The target was a DNA alkylation repair enzyme from Actinomycetes, or possibly one domain of it. Its site was a largely helical surface mixing aromatic and charged side chains, and the binder was a 116-residue nanobody. All structures and binding changes described here were computational predictions, not experimental observations.

Target sequence: MSVTGAGTAGEPRSALADEVMGRLTASYAAAADPARAAAARAYMKDVAPFLGIPTPERRVLSRAVLQGTPRPDEDDCTALALRCWRLPEREYHYFAVDYLRRHAGRLSSGFLPVARHLVRTVSWWDTVDLLAAHVVGGLVAADRGLAAEMDVWIADDDLWVVRTALLHQLRHKERTDTARLFAYCLRQSGHGDFFVRKAIGWCLREYAKTDPDAVRDFLERERGRFAPLSVREALKNITARHSGAGARRPAVPHAGPRPPRTV

Starting nanobody sequence: QVQLVESGGGLVQPRGSLRLSCAASGFTSGIYYMSWYRQAPGKEREMVSTINLISGSTNYSDSVKGRFTISRDNAKNTVYLHMNSLKPEDTAVYYCNADTMYSNPWGQGTQVTVSS

Folding the sequences together gives this model.
């Protein structure tokens, strides 16, 4: 279901965004490289056109664009992000994400609808995962009442909103709401999409760095409900127990069909 | 798509130090984890250390905690393993591994030998 552009607060006026967008478009357009653009677009599966600016060069240009600019307020961040997102080329979306990451600690809960709009618009893992970990995760860390909104997002029809709910606690470490983490994984355990299955594995793998026993215990109880991809990812860096030397050859290779592989 | 090249291995005395490098090339923006593994003769490959390139968090095997440090240089797409207080038991081929959205490429490995 399409949410109108009004799913976010209306775009505020911003003299800062006016100035930055002028500098940004001039600077980035001058650095465009069609051959590198074609390669980047293909790698990102044609989600958007590209200007063809490699990340190190893009960040140098971005620093120059922002030199001397004042610290933004939330309206400035909103205006800038929405304007960047309306431009077709992916590097402008990356500029917005970097800007929001830098200023995430200054954003209030009122920014969550804007973050949702960005997640749902021209969606791919390259923007979504950074928005999830740094922006949405930062908002929830600063205001735990927003967990109620994540309970809504985990049930969304848009897989990128679902993936965001799964990943928003990637940086929370000891402050992870473990009950929600596990509940969200179970809520989406039957989802067939690769990016949802991968996100389930990834969020568990990351939390296992904080509490490997909690993740191990959870999977001992529940692994039959998950795709093999999710389980393999979740366990990848959990230290094997004493009996982890299971390198014994199975019975002769002629025994029965091989187990199916999941993507 | 992503190629990994390790360097920095060699022969070192016990209690010595060594720095391994893993340089990534190709479409490196899609890398989420960079890890070091090692394999001693006759043993299974084991995880040594990992770093999440999104969150910045690190993890270490118990056998190397307090002695090894993983770090990164995002400008050079390079991850380092700083190995201190080396022991003969650390002798192995050390491999770099990346977790990308689509694949889990391995480097060719670099030999570390800690003399008796």
């Amino acid at each position: 279901m399409s949410v109108t552009g009004a799913g976010t607060a209306g775009e505020p006026r911003s003299a800062l965004a006016d100035e930055v967008m002028g500098r940004l478009t001039a600077s980035y357009a001058a650095a465009a490289d069609p051959a590198r653009a074609a390669a980047a677009r293909a790698y990102m599966k044609d989600v958007a056109p590209f200007l063809g600016i490699p990340t190190p060069e893009r960040r140098v240009l971005s620093r120059a664009v922002l030199q001397g600019t004042p610290r933004p307020d939330e309206d400035d961040c909103t205006a800038l992000a929405l304007r960047c997102w309306r431009l077709p080329e992916r590097e402008y979306h990356y500029f917005a994400v970097d800007y929001l990451r830098r200023h995430a600690g200054r954003l209030s809960s009122g920014f969550l609808p804007v973050a949702r709009h960005l997640v749902r618009t021209v969606s791919w893992w390259d923007t979504v995962d950074l928005l999830a970990a740094h922006v949405v995760g930062g908002l929830v860390a600063a205001d735990r009442g927003l967990a109620a909104e994540m309970d809504v997002w985990i049930a969304d029809d848009d897989l990128w909103v679902v993936r965001t709910a799964l990943l928003h606690q990637l940086r929370h470490k000891e402050r992870t709401d473990t009950a929600r983490l596990f509940a969200y994984c179970l809520r989406q355990s039957g989802h067939g999409d690769f990016f949802v299955r991968k996100a389930i594995g990834w969020c568990l793998r990351e939390y296992a760095k904080t509490d490997p026993d909690a993740v191990r215990d959870f999977l001992e109880r529940e692994r039959g409900r998950f795709a093999p991809l999710s389980v393999r990812e979740a366990l990848k860096n959990i230290t094997a127990r004493h009996s982890g030397a299971g390198a014994r050859r199975p019975a002769v290779p002629h025994a029965g069909p091989r187990p199916p592989r999941t993507v | 798509q992503v190629q990994l090249v390790e360097s920095g291995g060699g022969l070192v005395q016990p209690r010595g130090s060594l720095r391994l490098s893993c340089a990534a090339s190709g479409f490196t923006s899609g890398i989420y984890y960079m890890s070091w593994y090692r394999q001693a003769p006759g043993k299974e490959r084991e995880m040594v250390s990992t770093i999440n390139l999104i969150s910045g968090s690190t993890n270490y095997s118990d056998s190397v905690k307090g002695r090894f440090t993983i770090s990164r240089d995002n400008a050079k797409n390079t991850v380092y393993l700083h190995m201190n207080s080396l022991k003969p038991e650390d002798t192995a081929v050390y491999y770099c591994n990346a977790d990308t959205m689509y694949s889990n490429p391995w480097g060719q490995g670099t030999q570390v030998t800690v003399s008796s």

Residues were numbered sequentially along each chain, not by an antibody scheme. In the starting model, CDR1 reached target Tyr43, Trp125 and Trp202, CDR2 gathered around target Glu206, and CDR3 combined aromatic packing with salt bridges to target Arg205 and Lys236. Each round mutated the parent sequence, meaning the best design up to that point, and was judged against it.

Round 1 combined N52F and I54L in CDR2. Binder Asn52 had hydrogen-bonded to target Glu206, and Ile54 had rested against target Trp202. For predicted binding, the pair was strongly detrimental. The variant could not be placed reliably on the target. A phenyl ring beside a carboxylate may have been a poor substitute for an amide, but the two mutations were not separated.

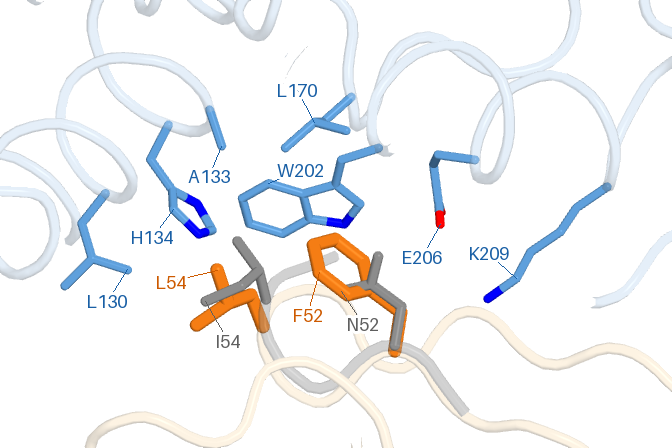
N52F and I54L laid onto the parent's pose near target Trp202 and Glu206, with old side chains gray, new ones orange and target residues blue. Each close-up shows one of several predicted models, with close polar atoms joined by dashes; the discussion ignores those that don't recur across predictions.

Round 2 introduced N104D in CDR3, where Asn104 had only grazed target Lys236. The variant showed much better predicted binding and became the parent sequence. Asp104 formed a salt bridge with Lys236, which probably outweighed repulsion from nearby target Glu233. In CDR2, binder Ser55 also gained contacts with target Leu170 and Arg171.

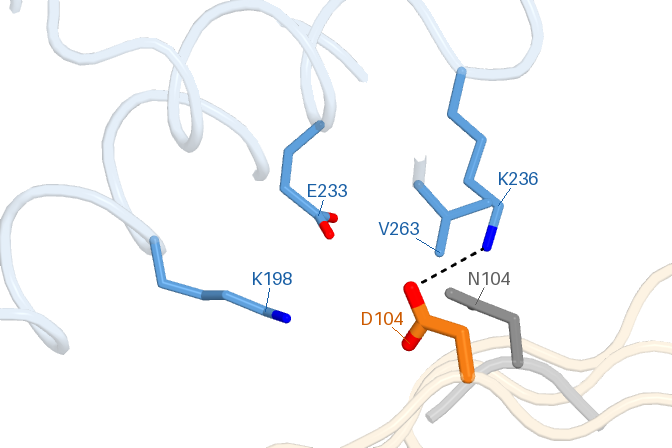
N104D with target Lys198, Glu233 and Lys236.

Round 3 made S55T. Ser55 had lain against target Leu170 and Arg171, hydrogen-bonding to Glu206 and, through a backbone interaction, to Arg171. The variant was predicted to perform better than the parent sequence, and the mutation was kept. In a shifted pose, Thr55 retained the packing but neither hydrogen bond, and binder Ser57 lost its bond to target Lys209. The added methyl group may have suited Leu170, although the contacts alone did not explain the gain.

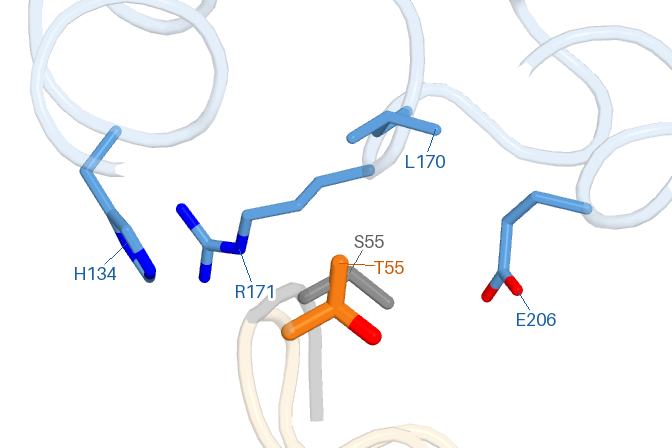
S55T with target Leu170, Arg171 and Glu206.

Round 4 tested F27Y in CDR1, where Phe27 had packed against target Ala39, Ala40 and Tyr43. Under this mutation, computed affinity held roughly steady, and the parent sequence was retained. Tyr27 contacted Ala40, Tyr43 and Met44. The ring apparently did the same job as before, with no hydrogen bond from its new hydroxyl.

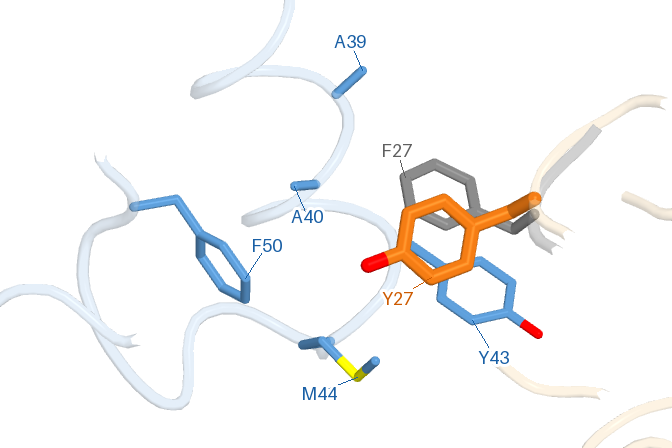
F27Y with target Ala39, Ala40, Tyr43 and Met44.

Round 5 placed M101Y in CDR3. Met101 had nestled among target Trp125, Phe194 and Phe195. Modelled in complex, the variant was seemingly a weaker binder and was dropped. Tyr101 still touched Trp125 and hydrogen-bonded to target Asp129, but left both phenylalanines. As the pose moved, binder Tyr32 gave up Trp125 and Asp129 for target Lys198. A flexible, nonpolar methionine probably fitted this aromatic cluster better than a rigid ring with a polar tip.

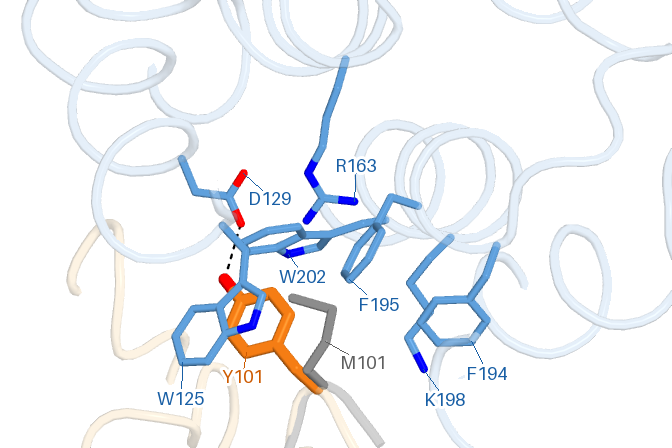
M101Y with target Trp125, Asp129, Phe194 and Phe195.

Round 6 introduced G30V in CDR1, where Gly30 had made only glancing contact with target Tyr43 and Trp125. The mutation was detrimental to predicted binding and was not kept. Val30 packed against target Trp125, Asp126 and Leu130, but the binder shifted, its Phe27 losing packing with Tyr43 and its Asn59 with Lys209. The branched side chain may have gained local contact by displacing the rest of the interface.

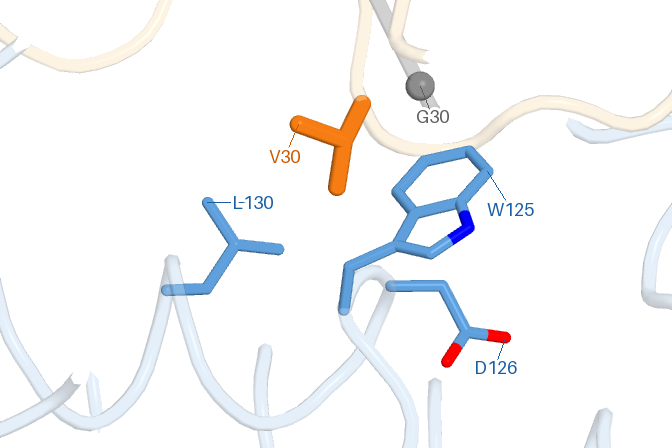
G30V with target Trp125, Asp126 and Leu130, the earlier binder laid onto the new pose.

Round 7 paired F27V in CDR1 with Y102S in CDR3. Phe27 had covered target Ala39, Ala40 and Tyr43, while Tyr102 had leaned on target Lys45. The variant showed far poorer predicted binding, with no dependable docked arrangement, and was discarded. Replacing both rings with small side chains plausibly removed too much packing surface, though neither loss was tested alone.

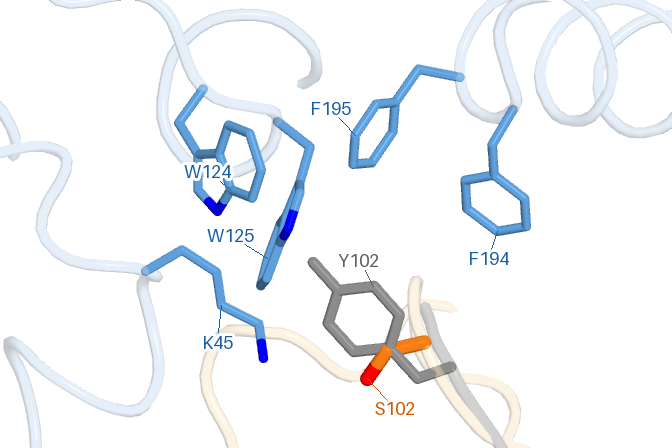
Y102S with target Lys45, Trp124 and Trp125.

Round 8 combined N52M and S57G in CDR2. Asn52 had hydrogen-bonded to target Glu206, and Ser57 had brushed target Lys173, Glu206 and Lys209. The variant was predicted to perform on par with the parent sequence, which stayed in place. In an altered pose, Met52 packed against Leu170 and Glu206, and Gly57 made a backbone hydrogen bond to Lys209. The Asn52 hydrogen bond thus appeared replaceable, at least in this combination.

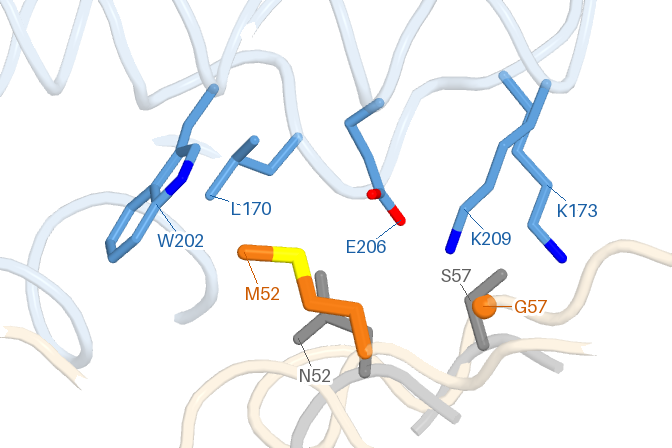
N52M and S57G with target Leu170, Lys173, Glu206 and Lys209.

Round 9 made N97D at the base of CDR3, where Asn97 had no persistent contact with the target. Computed affinity went down sharply, no trustworthy pose emerged, and the mutation was rejected. Interface contacts offered no explanation. One possibility was that Asn97 supported the shape of the loop in a way that a charged residue could not.

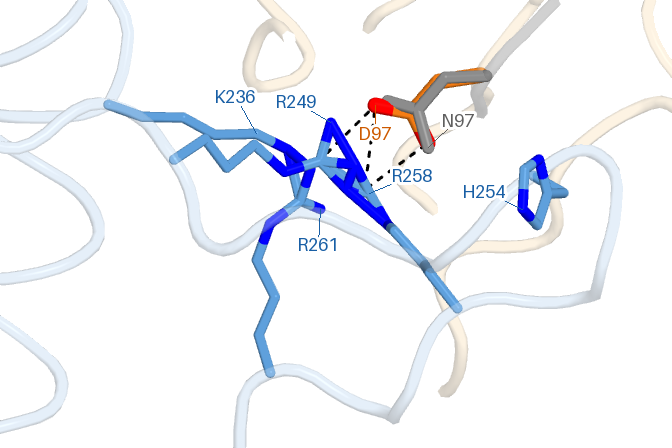
N97D with target Lys236, Arg249, His254, Arg258 and Arg261.

Round 10 joined Y33S in CDR1 with Y102E in CDR3. Tyr33 had hydrogen-bonded to target Trp202 and Glu206 and packed against Trp202 and Arg205, while Tyr102 had contacted target Lys45. In the model, the variant was seemingly a much weaker binder and was set aside. It had no well-defined position on the target. Any attraction between Glu102 and Lys45 apparently failed to make up for removing both rings, but their separate contributions remained unknown.

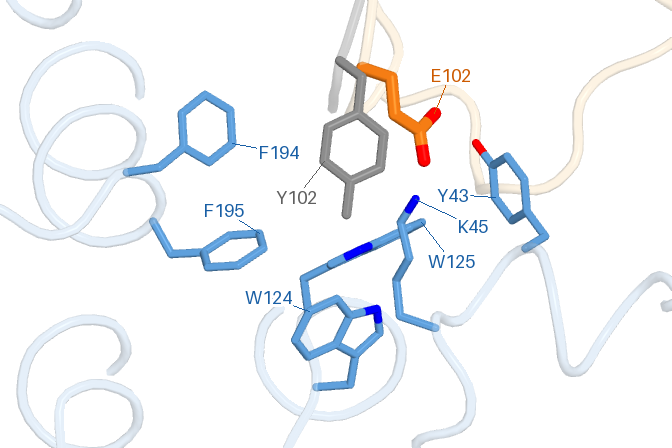
Y102E laid onto the parent's pose near target Tyr43, Lys45, Trp124 and Trp125.

Round 11 combined Y33W with T55V. Tyr33 still engaged target Trp202, Arg205 and Glu206, and Thr55 lay against target Leu170 and Arg171. For predicted binding, the pair was beneficial, and both mutations entered the parent sequence. Trp33 packed against Trp202 and Arg205 without the tyrosine's hydrogen bonds, and Val55 kept the threonine's neighbors. The pose shifted, and binder Ser57 hydrogen-bonded to target Lys209. A broader ring against tryptophan and arginine may have helped, as may a less polar residue beside leucine, but neither was isolated.

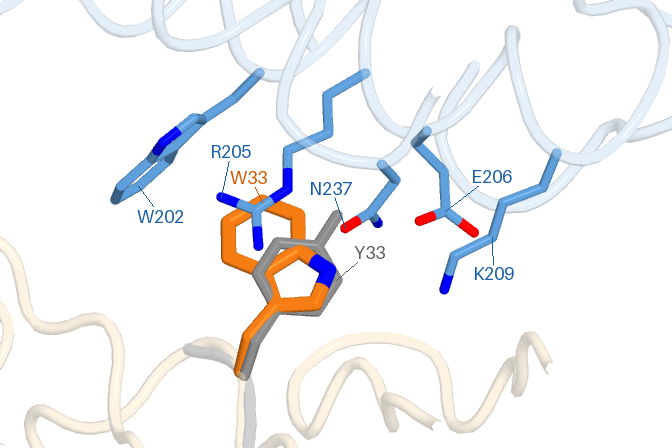
Y33W with target Trp202, Arg205 and Glu206.

Round 12 introduced S29T in CDR1, N59S in CDR2, and D99Y and P105E in CDR3. Ser29 had barely reached target Thr55, Asn59 had packed against target Lys209, Asp99 had formed salt bridges with target Arg205 and Lys236, and Pro105 had no lasting contact. The variant showed much poorer predicted binding and was not carried forward. In a changed pose, Thr29 touched target Met44 and hydrogen-bonded to target Thr55, Ser59 only skimmed Lys209 and Asn237, and Glu105 found no steady partner. Tyr99 packed against target Lys198 and Glu233, hydrogen-bonding to the latter. Loss of the salt bridges was a likely cause, though the other mutations could have contributed.

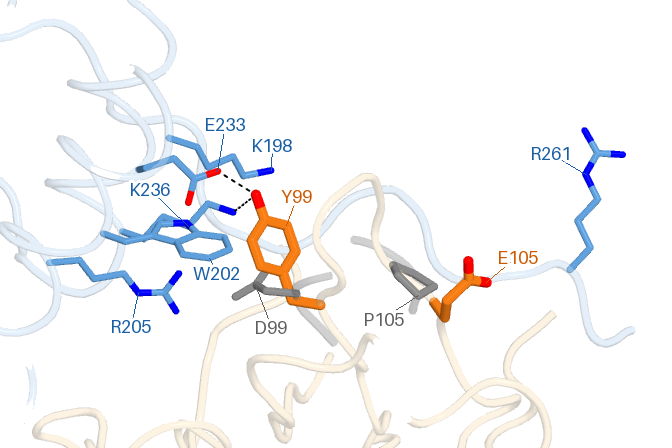
D99Y and P105E with target Lys198, Arg205, Glu233 and Lys236.

Round 13 brought together S29F, I54L, V55T and N59F. Ser29 had grazed target Thr55, and Ile54 had touched target Leu130, with a backbone hydrogen bond to His134. Val55 had rested on target Leu170 and Arg171, and Asn59 on Lys209. The variant was predicted to outperform the parent sequence, and all four mutations were adopted. The pose moved, with Phe29 packing against target Met44, Tyr94 and Asp126, and Phe59 against Lys209 and Asn237. Leu54 met target Ala133, while binder Thr55 touched Leu170 and hydrogen-bonded to Glu206. The backbone hydrogen bond to Lys209 passed from binder Ser57 to Thr58. The new rings plausibly enlarged the buried surface, but no single mutation could be credited.

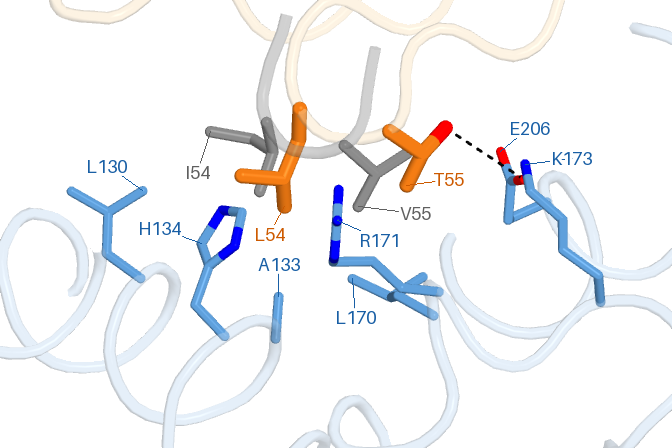
V55T and I54L with target Leu130, Ala133, His134, Leu170, Arg171 and Glu206.

Round 14 paired T55V with D99P. Binder Thr55 had contacted target Leu170 and hydrogen-bonded to Glu206, and Asp99 had bridged target Arg205 and Lys236. Computed affinity went down steeply, and the parent sequence was retained. Val55 returned to Leu170 and Arg171, Pro99 made no stable contact, and binder Trp33, Thr50 and Thr58 lost interactions with target Glu206, Asn237 and Lys209, respectively. Because valine had been accommodated in round 11, the more likely cause was proline, which removed the salt bridges and may have distorted CDR3.

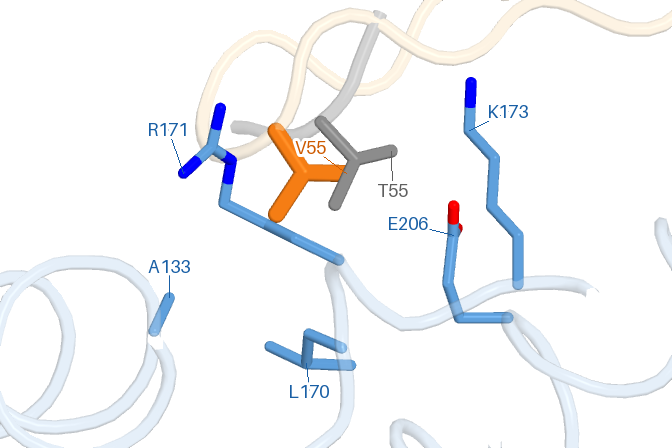
T55V with target Ala133, Leu170, Arg171 and Glu206.

The best design overall came from round 13 and carried S29F, Y33W, I54L, S55T, N59F and N104D. Its interface was modelled with confidence, and its predicted binding was far better than that of the starting nanobody.

Final nanobody sequence: QVQLVESGGGLVQPRGSLRLSCAASGFTFGIYWMSWYRQAPGKEREMVSTINLLTGSTFYSDSVKGRFTISRDNAKNTVYLHMNSLKPEDTAVYYCNADTMYSDPWGQGTQVTVSS

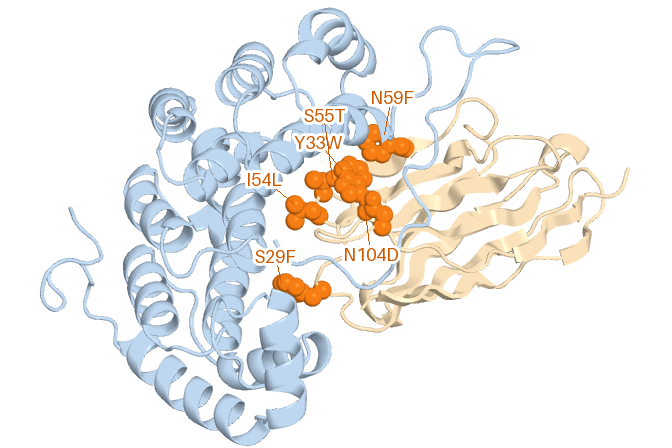
The whole final complex, with the target pale blue, the binder pale orange and side chains differing from the start as orange spheres.

Taken together, the predictions favored acidic residues facing target Arg205 and Lys236. Binder Asp104 gave the largest gain attributable to one mutation, and both variants that replaced Asp99, each among other changes, fared much worse. They also favored a flexible hydrophobic residue, Met101, among target Trp125, Phe194 and Phe195. Aromatic rings surrounded this core, with binder Phe27 and Phe29 near target Met44, Tyr32 against Trp125 and Trp202, Trp33 against Arg205, Phe59 against Lys209, and Tyr102 against Tyr43, Lys45 and Trp125. In CDR2, threonine was preferred to serine at position 55 beside target Leu170, while Asn52, Thr55 and Ser57 supplied hydrogen bonds to Glu206, not all of them essential. The predictions disfavored valine in place of binder Gly30, tyrosine at 101, aspartate at 97, the N52F and I54L pair, and replacing Tyr102 together with the ring at 27 or 33 by nonaromatic residues.